Client: The target is a PEP-utilising enzyme mobile domain-containing protein from the Patescibacteria group: MGNKVLLKGTGASPGIVRGIVRLVKFQEEVEMLSQGEILVTSFINPDFVSSIKRNPKISGIITDKGGATCHAAIIAREFKISYIAGAAGATKRLKNNLEVIIDGGKGIIYEAPQ

My starting antibody Fv, numbered sequentially along each chain, is: VH: QVQLQQSGAELVRPGTSVKISCKASGYTSSSPLFGWVKQRPGHGLEWIGDIIFSDGETNYNEKFKGKATLTADTSSSTAYMQLSSLTSEDSAVYFCATLTATGMYWGQGTTLTVSS VL: DIQMTQSSSSFSVSLGDRTTITCKASEDVNMWVAWFQQKPGNAPRLLISGASKLQTGVPSRFSGSGSGKDYTLSITSLQTEDVATYYCQQSASDPLTFGGGTKLEIK

Predicted complex (target, then binder):
């Protein structure tokens, strides 16, 4: 992939997906996301997981914290949602509505080509 | 119902290697995650690492890199952990466990004794 | 690594009493705490996940609570079959780490 690397984290669930960043603070917002959108938040707690299960069509997840063995990663793999965990500063560096390509296997976030 | 059956107890000499198996049945996930845990008396429980069965992707506790090697054979539904360069500090009970969205299931444990 | 500390290594408790086992994380684990019961010669058994979610088949006298860094497992109306060692575990960050265990005994 020749695209500019924006950020790296831990690959938590494989998949190379292109999508629109949606910064989320509250789990209720997860259920409003559409296919092609990438959930970006600081951390996923058990309530967030419930919301993801109810909206499994989201294309990807990026979190500031977490790891490859965490419960959110297990859920993402079972629903085949691309997930990058432990991408420190993602909620501050990735702007809402930014188009990105993420590699959930390698833990790399790329700027999408124009 | 998920069931995990581990290979039997091992008595081995220092400096050798051992390979512990964990055969799974009854799971419904297409890509279950299998983890390995070390338990020594007085040292509690330590997570060694895990492997995703379908693609062989591993995640190791840094403490066990170079000591443990995790592999999987999907045709036999068996996960493996090889421990190398054995010392007395490797003497322990080793558990495999599967982690799924719905729960966690454990093997019966494999006792490893490294004896000089 | 996130350290999980169980301050008591053992308790002696009377039958029928309530007991509480505590676990402190070195960092905020955002309720990603599990509690396990282990009896001698057996594998651990998952009791509680997500800080407070009781697992199927686990008696309702077990409960979990906590947030941030501080978590508890409570057993009301202690029974003889509850004699075991109890471990907390965090799954918020790699590697997964366990507390040192708390052995529960009957007086």
């Amino acid at each position: 992939m020749g695209n500019k690397v924006l950020l790296k984290g831990t690959g938590a669930s494989p998949g190379i997906v292109r999508g629109i960043v949606r910064l989320v603070k509250f789990q209720e917002e997860v259920e409003m996301l559409s296919q092609g959108e990438i959930l970006v938040t600081s951390f996923i707690n058990p309530d967030f997981v419930s919301s993801i299960k109810r909206n499994p069509k989201i294309s990807g997840i990026i979190t500031d914290k977490g790891g490859a063995t965490c419960h959110a990663a297990i859920i993402a793999r079972e629903f085949k949602i691309s997930y990058i965990a432990g991408a420190a500063g993602a909620t501050k560096r990735l702007k809402n509505n930014l188009e990105v390509i993420i590699d959930g296997g390698k833990g790399i976030i790329y700027e999408a080509p124009q | 119902q998920v069931q995990l059956q581990q290979s039997g107890a091992e008595l081995v000499r220092p400096g050798t290697s051992v390979k512990i198996s964990c055969k799974a049945s009854g799971y419904t996930s297409s890509s279950p995650l299998f983890g390995w845990v070390k338990q020594r008396p007085g040292h509690g429980l330590e997570w060694i690492g895990d492997i995703i069965f379908s693609d062989g992707e591993t995640n190791y506790n840094e403490k066990f890199k170079g000591k443990a090697t995790l592999t999987a054979d999907t045709s036999s539904s068996t996960a493996y952990m090889q421990l190398s360069s054995l010392t007395s500090e490797d003497s322990a009970v080793y558990f495999c466990a599967t982690l799924t969205a719905t729960g966690m299931y454990w093997g019966q444990g494999t006792t490893l004794t490294v004896s000089s | 690594d996130i350290q999980m500390t169980q301050s008591s290594s053992s308790f002696s408790v009377s039958l029928g009493d309530r007991t509480t086992i505590t676990c402190k994380a070195s960092e905020d684990v955002n309720m990603w705490v599990a509690w396990f019961q282990q009896k001698p010669g057996n594998a651990p058994r998952l009791l509680i996940s997500g800080a407070s979610k009781l697992q199927t088949g686990v008696p309702s006298r077990f409960s979990g609570s906590g947030s941030g860094k501080d978590y508890t497992l409570s057993i009301t109306s202690l029974q003889t079959e509850d004699v075991a060692t109890y471990y907390c575990q965090q799954s918020a960050s790699d590697p997964l780490t366990f507390g040192g265990g708390t052995k529960l005994e009957i007086k």

Consultant: Every structure here, and every gain, loss or tie, is computed rather than measured.

Client: I'm thinking about heavy D50H. Asp50 hydrogen-bonds to target Thr69. Worth it?

Consultant: Probably, yes. A gain in binding is predicted, making this mutant the template. His50 only grazes target Ala68 and Thr69, but heavy Ser31 and Leu33 now reach target Arg77. Two hydrogen bonds elsewhere disappear, so the contacts don't clearly explain the gain.

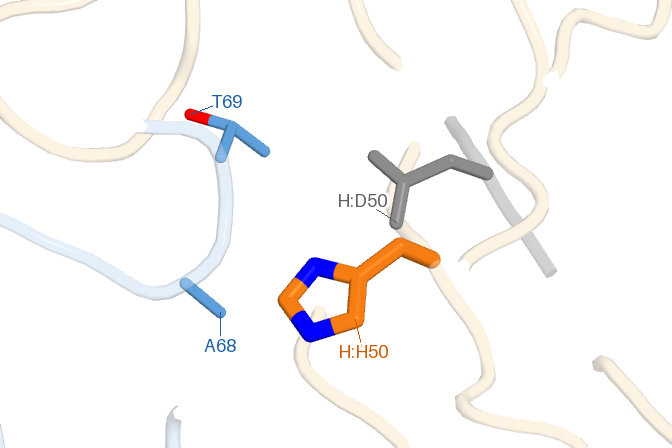
Heavy D50H beside target Ala68 and Thr69, with the old side chain gray, the new one orange and target residues blue. The close-ups each come from a single predicted structure, whose polar contacts are dashed; only those that persist from model to model count as bonds in the text.

Client: Light Ser93 brushes target Gly66. Suppose S93E were present. Would this be a poorer binder?

Consultant: No, it is predicted to be about as good, so the template stays. Glu93 merely skims target Lys65, Gly66 and Gly67, forming no salt bridge.

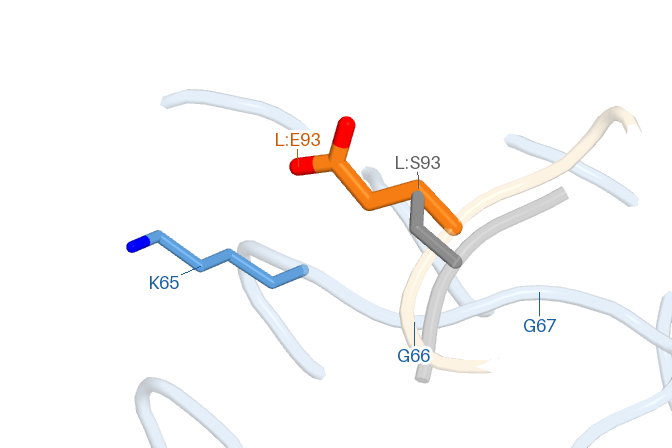
Light S93E near target Lys65, Gly66 and Gly67.

Client: Heavy Leu99 rests on target Thr69 and Ile74. Light Trp32 hydrogen-bonds to the target's Ile44 backbone and covers Asn45, Pro46, Val49 and His71. Where does heavy L99Y with light W32V land relative to the template?

Consultant: Below it in predicted binding. Tyr99 keeps leucine's contacts, but Val32 only grazes target Cys70. Losing the broad indole ring and its hydrogen bond is the likelier cause, though neither change appears alone.

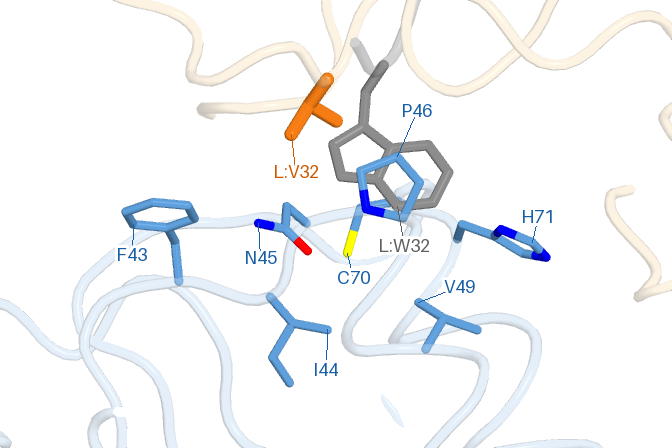
Light W32V with target Ile44, Asn45, Pro46, Val49, Cys70 and His71.

Client: Heavy His50 has only its faint contacts, while light Asp94 touches target Gly67 and hydrogen-bonds to Thr69 and the Ala68 backbone. True or false: heavy H50E with light D94F alters binding very little.

Consultant: False; predicted binding deteriorates sharply, and no reliable pose emerges. Phenylalanine cannot reproduce aspartate's hydrogen bonds, although Glu50 may share the blame.

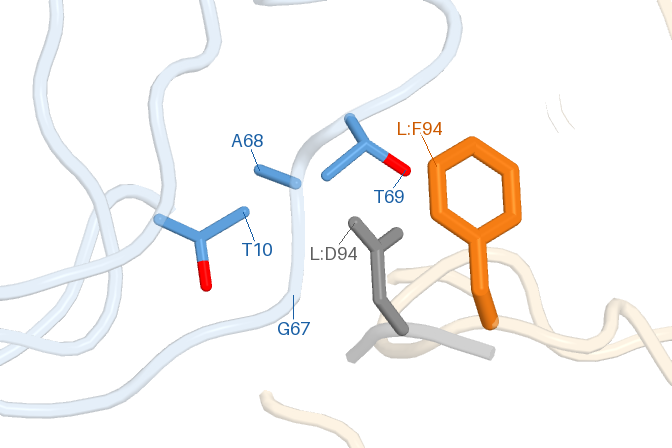
Light D94F with target Gly67, Ala68 and Thr69.

Client: Heavy Ser54 grazes target Pro14, heavy Glu57 touches target Gly105 and salt-bridges Lys106, and light Leu96 lies against target Thr69. With heavy S54N, heavy E57D and light L96N, does the binder hold on as well?

Consultant: No, it is predicted to hold less well. Asn54 has no lasting contact, and the shorter Asp57 loses the salt bridge. Asn96 hydrogen-bonds to target Thr69, but light Asp94 loses its bond to that residue. Either lost bond could matter.

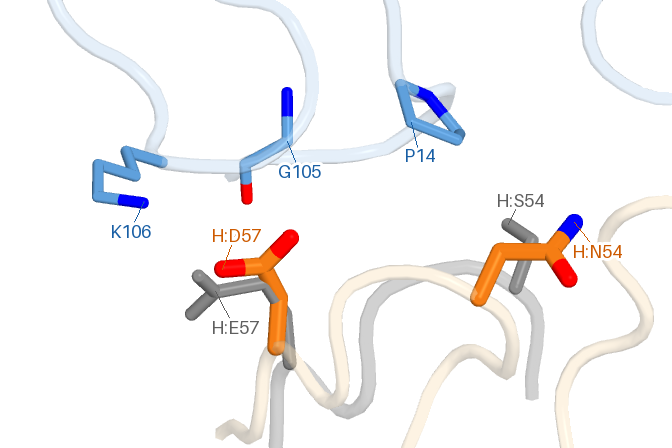
Heavy E57D and S54N with target Pro14, Gly105 and Lys106.

Client: Light Asn30 sits against target Phe43. Is N30S worth making?

Consultant: Not for binding; no difference is expected. Ser30 touches the same ring, suggesting the amide adds little.

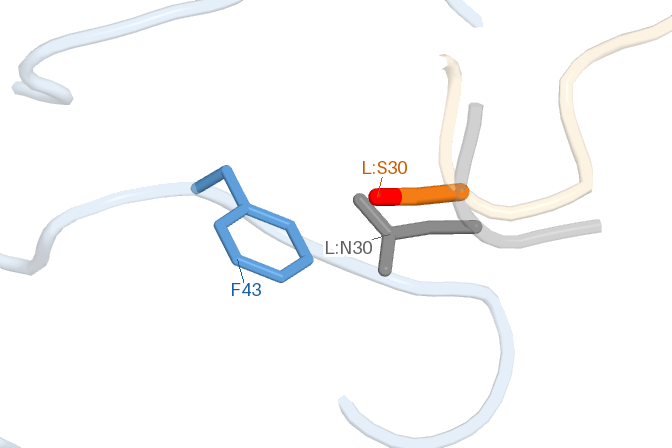
Light N30S beside target Phe43.

Client: Suppose we combine heavy S54R, heavy L99W and light D94Y, whose original residues meet target Pro14, Thr69 with Ile74, and the Gly67–Thr69 loop, respectively. A poorer binder?

Consultant: Yes, predicted to be far poorer, with no trustworthy pose. Three larger side chains may crowd the interface, and Asp94's carboxylate is gone again.

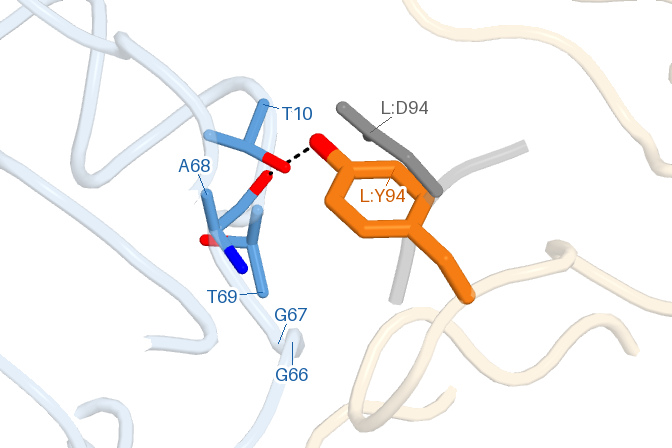
Light D94Y with target Gly66, Gly67, Ala68 and Thr69.

Client: Light Asn30 touches target Phe43, and light Leu96 touches target Thr69. Where does light N30Y with L96F land?

Consultant: Above the template in predicted binding, so it takes over. Tyr30 keeps target Phe43 and reaches Lys65, adding a hydrogen bond. The pose shifts, with Phe96 against target Cys70 and heavy His50 hydrogen-bonding to target Thr69. The larger rings plausibly fill the interface better, but their contributions can't be separated.

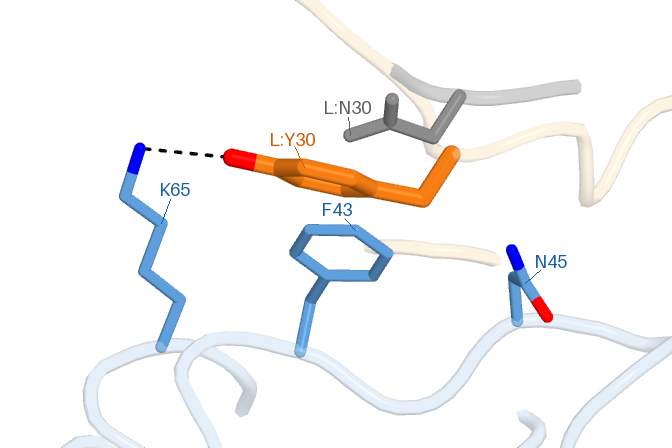
Light N30Y with target Phe43, Asn45 and Lys65.

Client: Heavy Ser31 leans on target Arg77. True or false: S31F alters binding very little.

Consultant: True, as predicted, and the template stays. Phe31 finds no stable contact, so serine's contact probably contributes little.

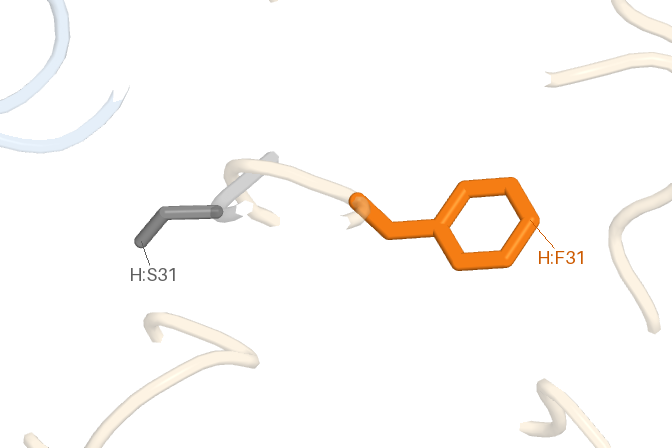
Heavy S31F, with the old binder laid onto the new pose and no target residue close enough to draw.

Client: Take heavy S31D at that same Arg77 contact, plus light A92E, where alanine brushes target Cys70. Does it hold on as well?

Consultant: Yes, and even better by prediction; this becomes the template. Asp31 only grazes target Arg77, and Glu92 skims target Gly66, Cys70 and His71. Heavy Thr100's backbone gains a hydrogen bond to target His71, while heavy His50 loses its bond. Attraction between Asp31 and Arg77 may help, but the contacts leave the cause open.

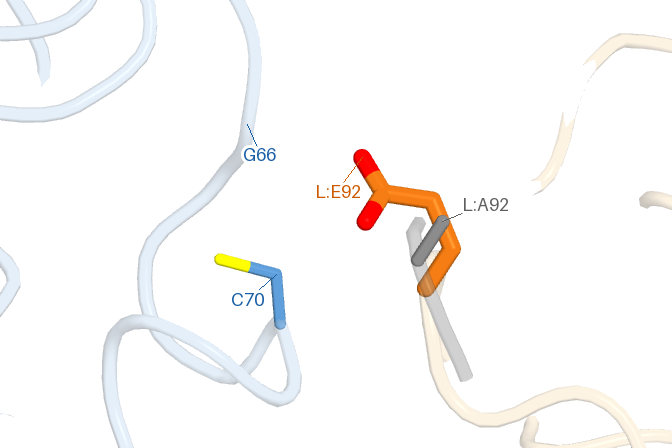
Light A92E near target Gly66 and Cys70.

Client: Heavy Leu99 now contacts target His71 and Ile74, while heavy Thr102 has no regular partner. Is heavy L99P with T102D worth it?

Consultant: Probably not; binding is predicted to fall. Pro99 keeps target Ile74 but loses His71, and Asp102 hardly reaches target Lys53. Proline may also distort the CDR-H3 loop.

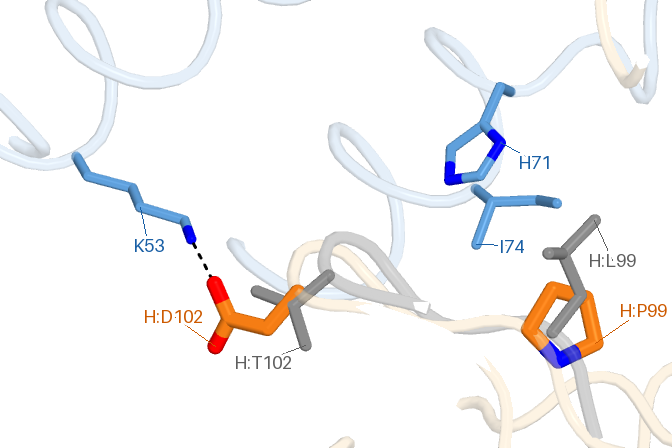
Heavy L99P and T102D with target Lys53, His71 and Ile74.

Client: Heavy Leu33 touches target Ile74; heavy Glu57 and light Pro95 have no stable contacts at this stage. Would heavy L33V, heavy E57R and light P95I make a poorer binder?

Consultant: No, a better one is predicted, and it becomes the template. Val33 meets both target Thr69 and Ile74. Arg57 hydrogen-bonds to the target's Gly11 backbone, despite the like charge of target Arg77 nearby. Ile95 makes no lasting contact. Heavy Asn59 and light Asp94 regain hydrogen bonds to the target's Ala68–Thr69 stretch, so a better seat on that loop may explain the combined gain.

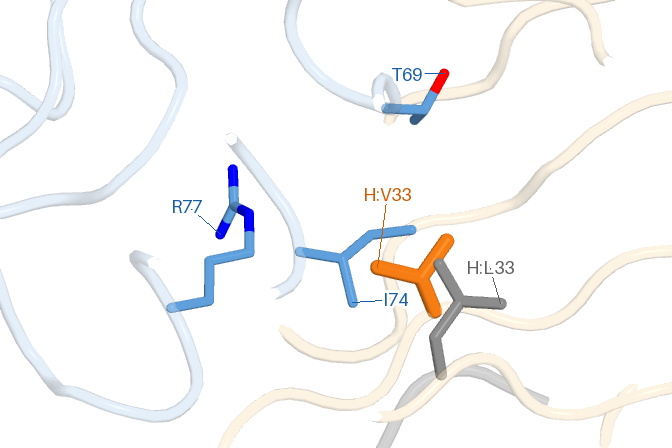
Heavy L33V with target Thr69, Ile74 and Arg77.

Client: Heavy Asp55 skims target Arg77, and light Ser93 skims target Thr69 and Cys70. Where does heavy D55H with light S93A land?

Consultant: Below the template, by prediction. His55 loses touch with the target, and Ala93 brushes only target Cys70. Removing a negative charge near target Arg77 could hurt, but such faint contacts settle little.

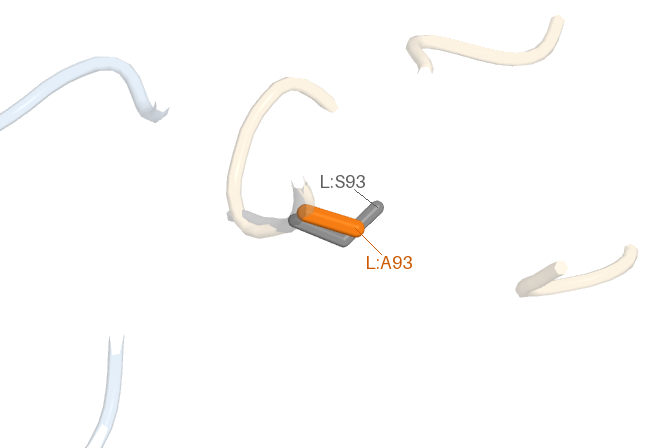
Light S93A, with no target residue close enough to draw.

Client: Light Met31 rests on target Pro46, light Gly50 just reaches it, and light Ser93 is as before. True or false: light M31F, G50N and S93G together alter binding very little.

Consultant: True; the prediction is level, so the template stays. Phe31 and Asn50 both lie against target Pro46, and Gly93 keeps serine's faint contacts. Light Asp94 loses some contact with target Thr69, perhaps offsetting any benefit.

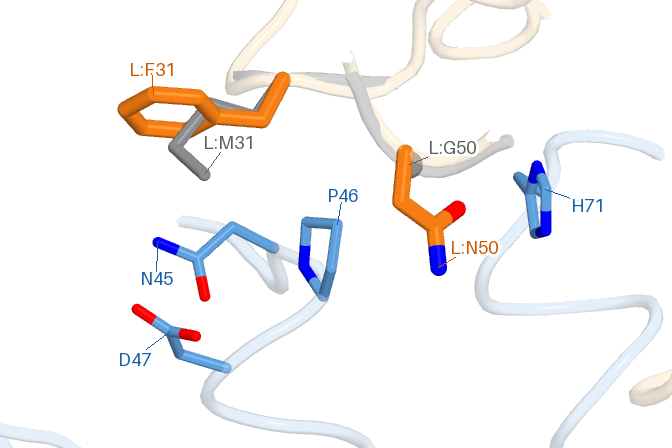
Light M31F and G50N around target Pro46.

Client: Beside the lightly engaged light Ser93, Asp94 now hydrogen-bonds to target Thr69 and the backbone from Ala68 to Cys70. Does light S93N with D94G hold on as well?

Consultant: No, predicted binding is far weaker. Asn93 makes no stable contact, Gly94 scarcely meets target Thr69, and heavy Asn59 and light Trp32 lose contacts too. Since position 93 tolerates glutamate and glycine, the missing carboxylate at 94 is the main suspect.

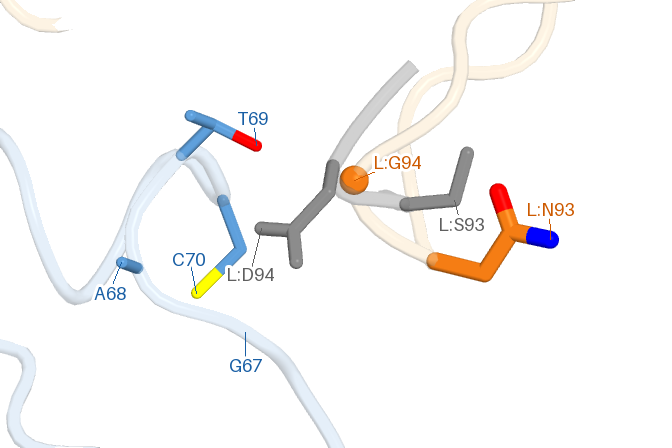
Light D94G and S93N with target Gly67, Ala68, Thr69 and Cys70.

Client: Heavy Asn59 hydrogen-bonds to target Thr69, alongside light Asp94's network. Is heavy N59Y with light D94I worth it?

Consultant: Probably not; a large drop in binding is predicted. Tyr59 lies against target Ala68 and Thr69, Ile94 only grazes that loop, and both positions lose their hydrogen bonds. Bulk apparently cannot replace those polar partners.

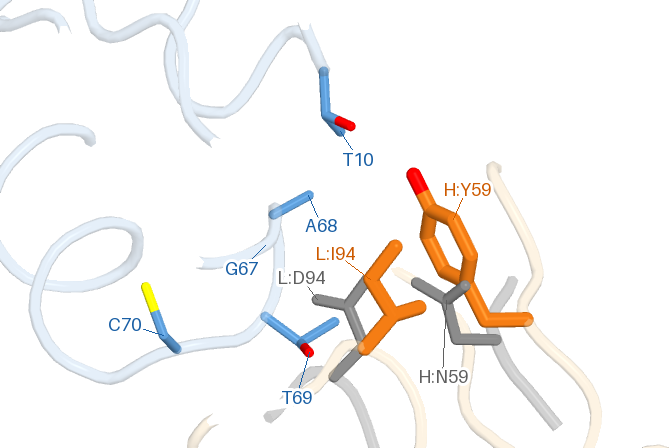
Light D94I and heavy N59Y with target Gly67, Ala68, Thr69 and Cys70.

Client: Which design comes out best?

Consultant: The current template, predicted to bind far better than the start, with a confidently modelled interface. It carries heavy S31D, L33V, D50H and E57R, and light N30Y, A92E, P95I and L96F: VH: QVQLQQSGAELVRPGTSVKISCKASGYTSSDPVFGWVKQRPGHGLEWIGHIIFSDGRTNYNEKFKGKATLTADTSSSTAYMQLSSLTSEDSAVYFCATLTATGMYWGQGTTLTVSS VL: DIQMTQSSSSFSVSLGDRTTITCKASEDVYMWVAWFQQKPGNAPRLLISGASKLQTGVPSRFSGSGSGKDYTLSITSLQTEDVATYYCQQSESDIFTFGGGTKLEIK

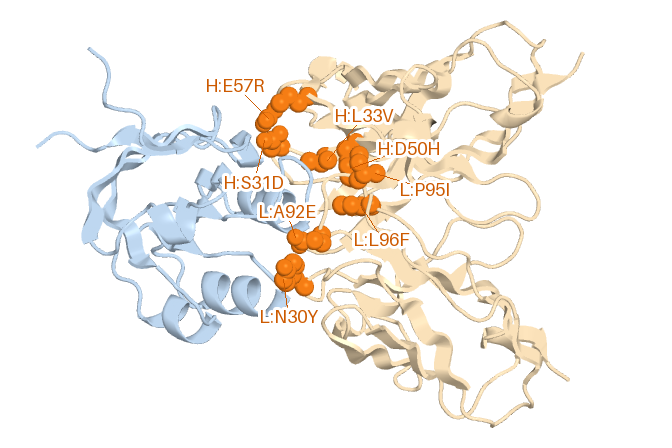
The final complex, with the target pale blue, the binder pale orange and side chains that differ from the start as orange spheres.

Client: What does this target want from a binder?

Consultant: The predictions favor polar partners for the target's Gly67–Cys70 loop: light Asp94 above all, with heavy His50 and Asn59 hydrogen-bonding to target Thr69. They also favor aromatics, with light Trp32 spanning target Ile44, Pro46, Val49 and His71, and light Tyr30 on target Phe43 and Lys65. Light Ser91 hydrogen-bonds to target His71.

Aliphatic heavy Val33 and Leu99 suit the target's helical Ile74. Heavy Asp31 salt-bridges target Arg77 in the final model, and heavy Arg57 reaches the target's Gly11 backbone.

The predictions argue most strongly against replacing light Asp94: every mutant lacking it fares far worse, though each carries other changes. With the same caveat, they discourage shrinking light Trp32, replacing heavy Leu99 with proline or an aromatic, and removing heavy Asp55's charge.